# A nanobody against a Rhizophagus ricin B lectin domain-containing protein

Our target is a ricin B lectin domain-containing protein from Rhizophagus, possibly just one domain of it: MYKYFLTLHCLKTTLQNKIKMKFNLFLLLLATLLAVGSSQQQKTYTIRDPKSKLYWAADKTNHIGLQVAGAKWILTTAPGGFTISPSNNPDLYVTYKGNGNLLTLEGNIFQLNQEWIFVPSKASEHAIQLVQHSNQFANIGNNGFIIAGTNQLGWIFEEK

Our starting binder is a nanobody of 118 residues: EVQLQESGGGLVQAGGSLRLSCAASGSISRYSILGWYRQAPGKQREVVAVIRSNGDTEYVDSVKGRFTISRDNAKNTVYLQMNSLKPEDTAVYYCNVLLGRYGSESEWGKGTLVTVSS

Structure prediction before any mutation:
């Protein structure tokens, strides 16, 4: 089970952690500030494909697709990375269901298949890497649904 | 790699109509998402309408009910029918394709100018 703070996690792995530390330390700092201030608005993000300029949004079947109208997502610290929840249904988490399969929104928490690392790539883009399997990333599938895949696709996070 | 060519832009009075076409150099049936985008002067390019491989469409709120995206896979062409045009629709319009499978292949057209006079 994973009950480490991010700082302890950084001490255990070196080069790969340097890349993920920059963005994840920023998110960790942000999450602790929100926890201290009960009157502060919780920060939310859009997640955008830089090429199509379309956004992650949940559909009625709890799958995630690229849509014109972007949804807002909450990023919450977890021992191995972050959970990703839609702001309008924060008890659901982006969940890995196997290579090539749709990512789903499920209510099970504290599962390794719901923990993600944001790996910097070019410019302001980040790959969304599964903690459970380091070769698995958020990818784009048929009809613009978000699937698990092995390509390190970059995503743009924008605070809204 | 597919090449895209937009056409059908021009000057039109408010309330008028235009039909934009986007001709592709190859098959469009394999792309997950086909779309029309626009860029007004001094603004970022924004999505206008998309059509998915399963035929589903989506529009930005400002054009819903006035614009219709469609595709003709046999002609490798995407269309944007624009009705009830407003001056705020003035922009360069671009088409785009997204492959979607395990890597993105996003090809932009060169754009076609639409000017709507009041």
């Amino acid at each position: 089970m994973y009950k480490y703070f991010l700082t302890l996690h950084c001490l255990k792995t070196t080069l790969q952690n340097k890349i993920k530390m920059k963005f994840n330390l920023f998110l960790l700092l942000l999450a602790t500030l929100l926890a201290v201030g009960s009157s502060q608005q919780q920060k939310t993000y859009t997640i955008r494909d830089p090429k199509s300029k379309l956004y992650w949004a949940a559909d009625k079947t709890n799958h995630i697709g690229l849509q014109v109208a972007g949804a807002k997502w909450i990023l919450t610290t977890a021992p191995g990375g972050f959970t990703i929840s839609p702001s309008n249904n924060p008890d659901l988490y982006v969940t890995y269901k196997g290579n090539g399969n749709l990512l789903t929104l499920e209510g099970n928490i504290f599962q390794l298949n719901q923990e993600w690392i944001f790996v910097p790539s070019k410019a302001s883009e980040h790959a969304i890497q599964l903690v459970q399997h380091s070769n698995q990333f958020a990818n784009i599938g048929n009809n613009g649904f978000i699937i698990a895949g092995t390509n390190q696709l970059g995503w743009i996070f924008e605070e809204k | 790699e597919v090449q895209l060519q937009e056409s059908g832009g021009g000057l039109v009075q408010a309330g008028g109509s235009l039909r934009l076409s986007c001709a592709a150099s190859g098959s469009i049936s394999r792309y997950s998402i086909l779309g029309w985008y626009r860029q007004a002067p001094g603004k970022q390019r924004e999505v206008v309408a998309v059509i998915r491989s399963n035929g589903d469409t989506e529009y930005v709120d400002s054009v819903k009910g006035r614009f219709t995206i469609s595709r003709d896979n046999a002609k490798n062409t995407v269309y944007l029918q624009m009705n009830s045009l407003k001056p705020e629709d003035t922009a360069v319009y671009y088409c785009n394709v997204l492959l979607g499978r395990y890597g993105s292949e996003s090809e932009w057209g060169k754009g076609t100018l639409v000017t709507v006079s009041s």

The site runs across the target's strands and loops, with Leu54, Val68 and Ile140 offering hydrophobic surface beside exposed backbone and the polar Asn143. The nanobody meets it with all three CDR loops and part of its framework. Numbering is sequential along each chain and follows no antibody scheme.

Every structure and every claim about binding here is a computational prediction, with nothing measured. Each candidate is built from the best design so far, the reference, and compared with it.

## CDR3 and the hydrophobic patch

We begin with p.Gly103Arg, at a CDR3 glycine that has no steady contact with the target. The candidate ranks lower than the starting design. Its placement on the target is uncertain, so contacts offer no explanation, though the loop may need glycine's flexibility.

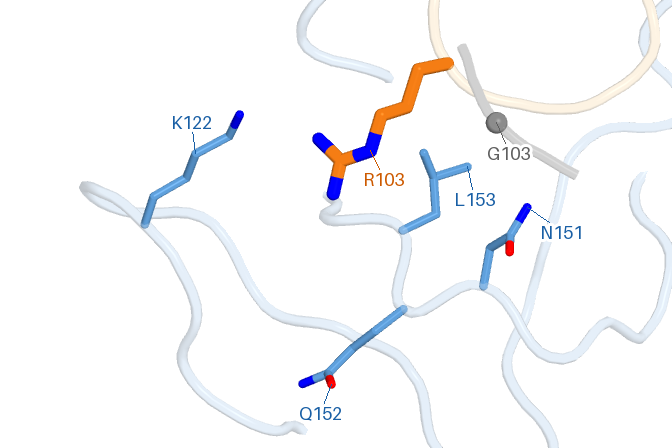
The p.Gly103Arg mutation near target Asn151, Gln152 and Leu153, with the old side chain gray, the new one orange and target residues blue. Only one of the repeated predictions is pictured each time, with dashes for its possible hydrogen bonds; the text follows the consensus of the predictions, so the two can differ.

Now take p.Asn96Ser, p.Leu98Lys and p.Tyr102Glu together. Leu98 rests against target Ile140, Asn96 grazes target Lys51, and Tyr102 brushes target Ile140, Asn151 and Leu153. This combination ranks far lower, with no dependable model of the complex. Putting two charges near a hydrophobic isoleucine could be costly, but we cannot separate the three mutations.

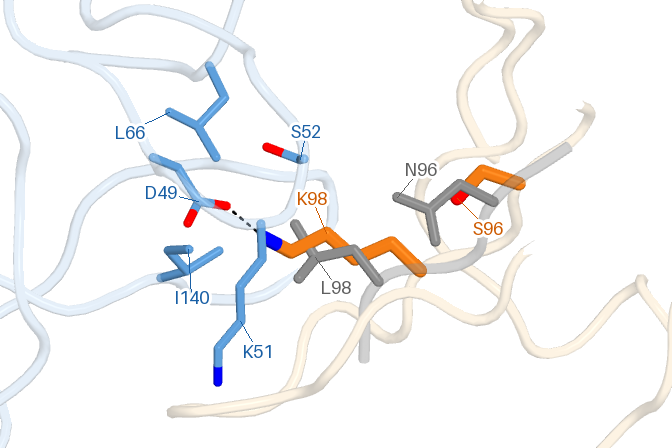
The p.Leu98Lys and p.Asn96Ser mutations, with target Lys51, Ser52 and Ile140.

In CDR2, p.Val50Met replaces a valine nestled against target Leu54 and Val68. It ranks lower, and the binding mode becomes unclear. Methionine is also hydrophobic, so shape is the likely issue: its longer, flexible chain may not fit where a compact valine does.

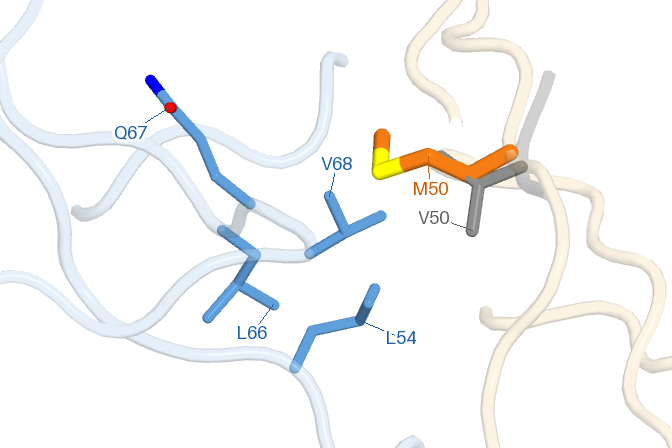
The p.Val50Met mutation beside target Leu54, Leu66 and Val68.

Next come p.Ser53Pro, p.Arg101Lys and p.Ser106Gln. Ser53 hydrogen-bonds to target Asn143, Arg101 lightly touches target Ile140 and Asn142, and Ser106 has no regular partner. The candidate ranks below the reference and has no reliable placement. Proline removes the hydroxyl and constrains the backbone, which makes it a suspect, although it is not tested alone.

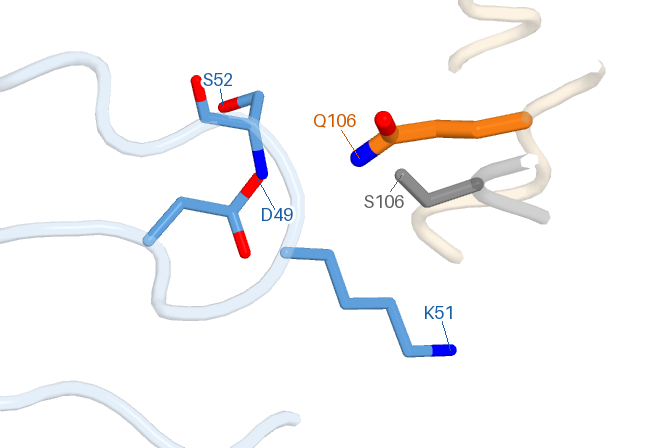
The p.Ser106Gln mutation, with target Asp49, Lys51 and Ser52.

What about p.Tyr102Arg by itself? The tyrosine, remember, only skims target Ile140, Asn151 and Leu153. The result is a lower rank, and the model settles on no clear arrangement. An aromatic ring may suit this partly hydrophobic edge better than a flexible, charged chain.

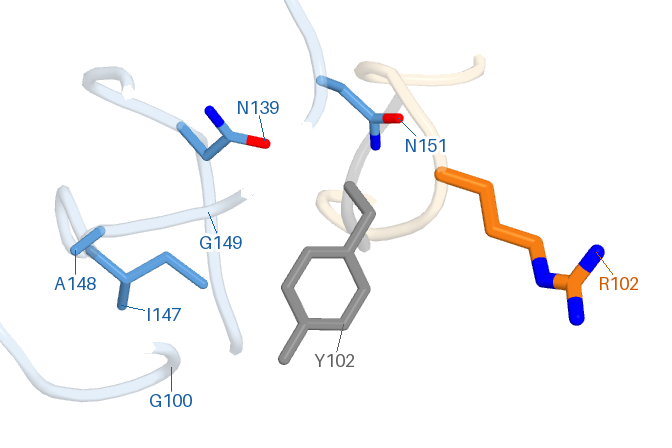
The p.Tyr102Arg mutation, with target Asn139, Ile147 and Asn151.

## The surfaces around target Val68 and Ile140

Here we combine p.Glu58Val, p.Ser104Gln and p.Ser106Tyr. Glu58 lies against target Gln67 and Val68 and hydrogen-bonds to the backbone of Val68 and Ala69. Ser104 touches target Lys51, while Ser106 has no steady contact. The candidate ranks much lower, and its contacts cannot be trusted. Valine's side chain cannot accept hydrogen bonds, a plausible cost, though both serine replacements may contribute.

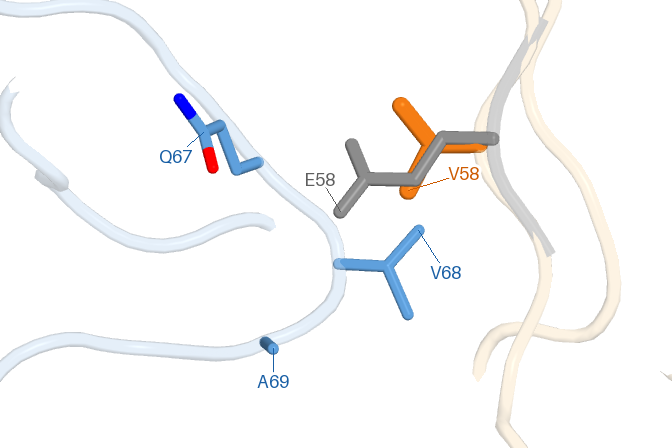
The p.Glu58Val mutation laid onto the reference's pose, beside target Gln67, Val68 and Ala69.

With p.Arg101Gly, we remove a side chain that makes only glancing contact with target Ile140 and Asn142. The candidate ranks about level with the reference, so the mutation is not kept. Gly101 forms a backbone-to-backbone hydrogen bond with target Ile140. That bond may offset whatever the arginine supplied, or the side chain may simply matter little.

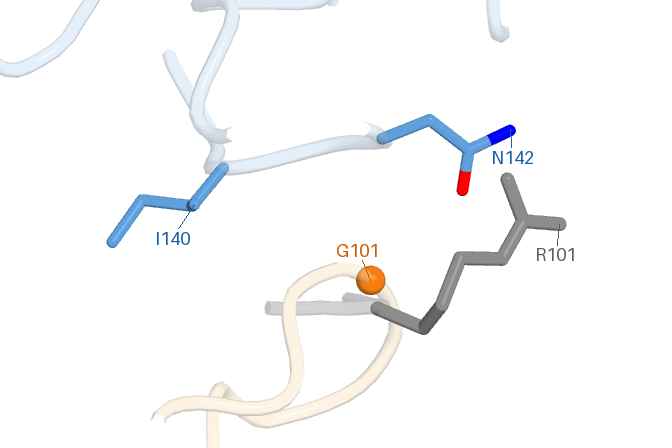
The p.Arg101Gly mutation next to target Ile140 and Asn142.

One position back, p.Gly100Ala adds a methyl group to a glycine that just reaches target Ile140 and Gly141. Down goes the rank, by a wide margin, and the predicted complex is no longer well defined. Perhaps there is no room for a side chain, or the loop needs backbone angles that favor glycine.

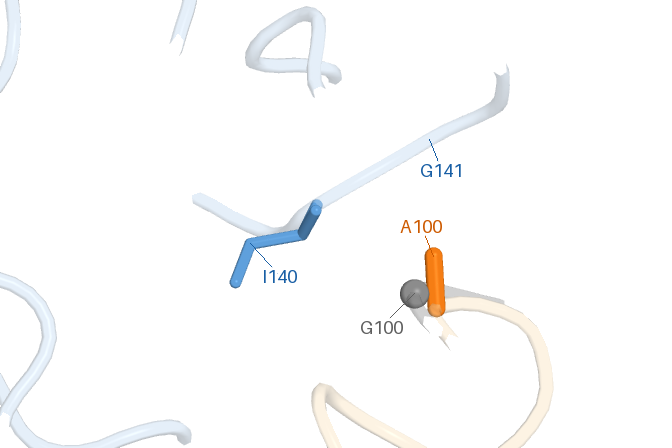
The p.Gly100Ala mutation facing target Ile140 and Gly141.

## CDR1 and CDR2, from target Leu66 to Asn143

Consider p.Arg52Asn, p.Tyr59Arg and p.Asn96Val. Arg52 bridges two stretches of the target, hydrogen-bonding to the backbone of both Leu66 and Asn143. Tyr59 grazes target Val68, and Asn96 grazes target Lys51. Together, the mutations rank far lower and leave the placement unresolved. Asparagine is probably too short to span that bridge, but its share of the loss is unknown.

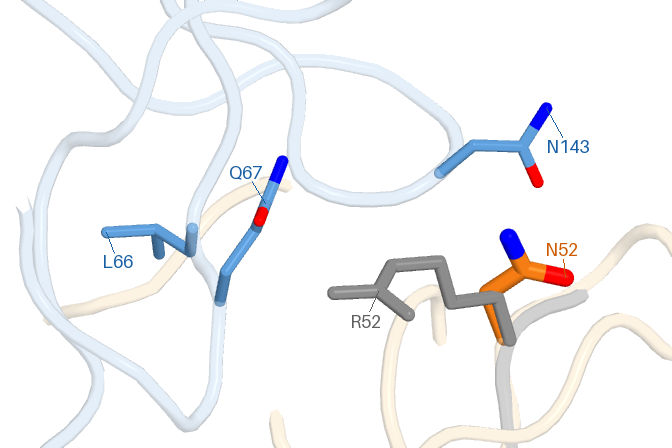
The p.Arg52Asn mutation laid onto the reference's pose, with target Leu66, Gln67 and Asn143.

Another candidate carries p.Ser32His, p.Gly100Asn and p.Ser106Gln. Ser32, in CDR1, sits against target Asn143. Gly100 lies at the edge of target Ile140 and Gly141, and Ser106 has no steady partner. This one ranks well below the reference, without a credible binding mode. Losing Gly100 could be enough, given the alanine result, although histidine may also crowd Asn143.

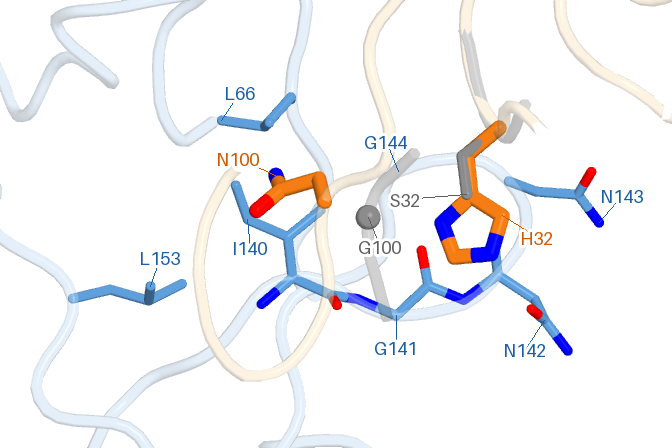
The p.Ser32His and p.Gly100Asn mutations laid onto the reference's pose, along target Ile140 to Gly144.

We return to p.Glu58Val, now with p.Tyr59Asp and p.Ser104Thr. These replace the glutamate bonded to the backbone of target Val68 and Ala69, the tyrosine brushing Val68, and the serine against target Lys51. The rank is far lower, and the complex is again uncertain. Both Val58 candidates fall sharply, consistent with a need for a hydrogen-bond acceptor, but both also alter Ser104.

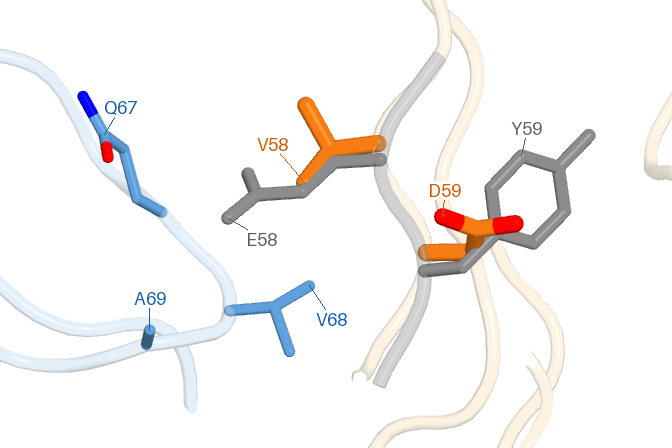
The p.Glu58Val and p.Tyr59Asp mutations laid onto the reference's pose, near target Gln67, Val68 and Ala69.

Now we have p.Ser32Tyr, p.Arg52Asn and p.Leu98Val. The original residues supply a contact with target Asn143, the bridge between target Leu66 and Asn143, and packing against target Ile140, respectively. The trio ranks lower, and no convincing arrangement emerges. Added bulk at 32 or shorter reach at 52 and 98 could each be responsible.

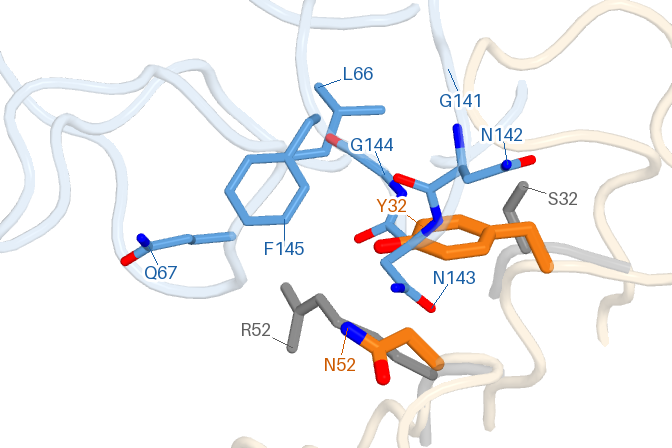
The p.Arg52Asn and p.Ser32Tyr mutations laid onto the reference's pose, with target Leu66, Gly141 and Asn143.

## The polar rim of CDR2 and CDR3

Let us turn to p.Glu58Asp, p.Arg101Gly and p.Ser104Asp. Glu58 engages target Gln67, Val68 and Ala69, Arg101 skims target Ile140 and Asn142, and Ser104 touches target Lys51. This candidate ranks higher and becomes the reference, carrying all three mutations forward.

Asp58 keeps both the packing against target Val68 and the hydrogen bond to its backbone, while giving up Gln67 and Ala69. Gly101 again bonds to the backbone of target Ile140, and Asp104 lies against target Lys51. The shorter acid at 58 may fit more neatly, and a negative charge could suit the lysine, although no salt bridge is seen. Since p.Arg101Gly alone makes little difference, one or both aspartates probably contribute, perhaps in concert with it.

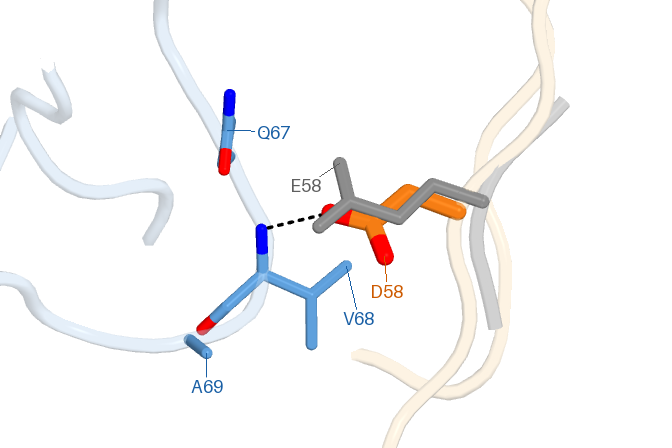
The p.Glu58Asp mutation beside target Gln67, Val68 and Ala69.

On that new reference, p.Asp56Ser changes a CDR2 residue with no steady target contact. The candidate ranks far higher and takes over as the reference. Ser56 has no steady contact either, so direct interactions do not explain the gain. Removing a charge close to the binder's own Asp58 might ease repulsion or help the loop settle, but that is conjecture.

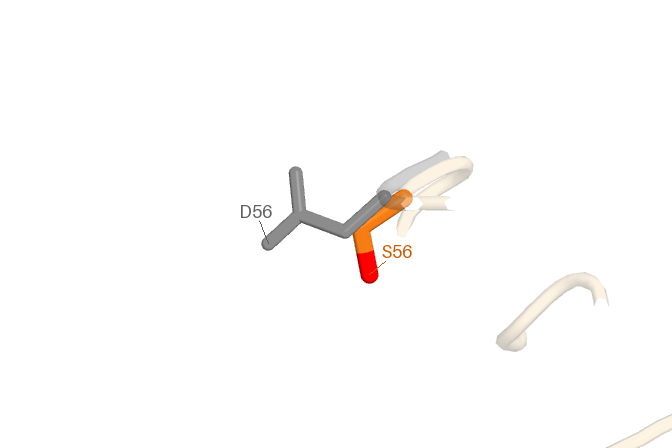
The p.Asp56Ser mutation, with no target residue close enough to be drawn.

With Ser56 in place, p.Asp58Gln replaces the aspartate that touches target Val68 and hydrogen-bonds to its backbone. It ranks far lower, and Asp58 stays.

Gln58 lies against target Gln67 and Val68 but lacks the backbone bond. Elsewhere, Ser32 gains packing and a backbone hydrogen bond with target Asn143, and Val50 gains contact with target Val68. Meanwhile, Ile33 loses target Leu66, and Arg52 stops packing against target Asn143. Glutamate, of similar length, does make the bond at 58, so the likely problem is exchanging a carboxylate for a neutral amide, a weaker acceptor.

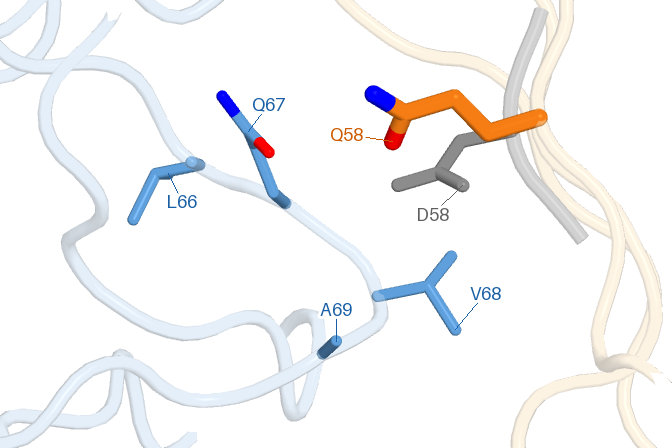
The p.Asp58Gln mutation, with target Leu66, Gln67, Val68 and Ala69.

## The whole interface

The best design overall carries p.Asp56Ser, p.Glu58Asp, p.Arg101Gly and p.Ser104Asp: EVQLQESGGGLVQAGGSLRLSCAASGSISRYSILGWYRQAPGKQREVVAVIRSNGSTDYVDSVKGRFTISRDNAKNTVYLQMNSLKPEDTAVYYCNVLLGGYGDESEWGKGTLVTVSS

It ranks far higher than the starting design, and its interface is predicted with confidence.

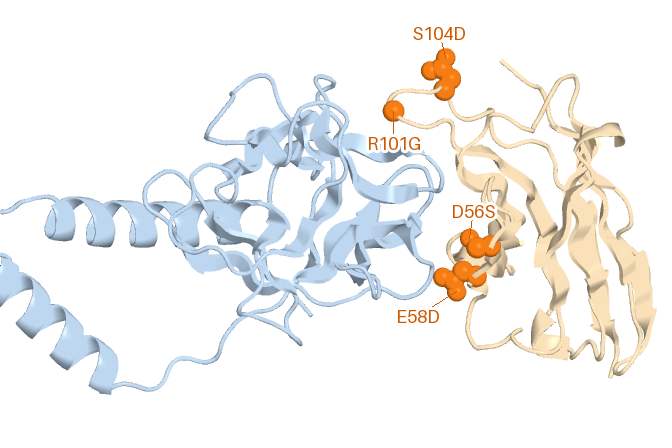
The final complex, with the target pale blue, the binder pale orange and the side chains that differ from the start as orange spheres.

So what does this target want? The predictions favor compact hydrophobic side chains over its Leu54 and Val68, supplied by the binder's Ile33, Val47, Val50 and Val60, with Leu98 covering target Ile140. Of these, only Val50 is changed alone, and methionine suits it less well.

Around that patch, the models favor hydrogen bonds to the target's backbone: binder Tyr37 to target Ser52, the long Arg52 to target Leu66, the small Ser32 to target Gly141, and an acid at 58, here aspartate, to target Val68. The binder's polar Ser53 and Asn54 engage target Asn143. Several of these roles rest on modelled contacts, with no single mutation to test them.

In CDR3, the predictions favor glycine at 100 and 103 and tyrosine at 102, which in the final model hydrogen-bonds to target Asn151 and rests on Leu153. Position 101 can do without a side chain. Acidic residues appear welcome near target Lys51, although the final model's contact comes from Glu105 rather than Asp104.

The changes to avoid, by these predictions, are adding a side chain at 100, placing arginine at 102 or 103, lengthening Val50 and losing the carboxylate at 58. At 56, they strongly favor serine over aspartate, even though neither makes steady contact with the target.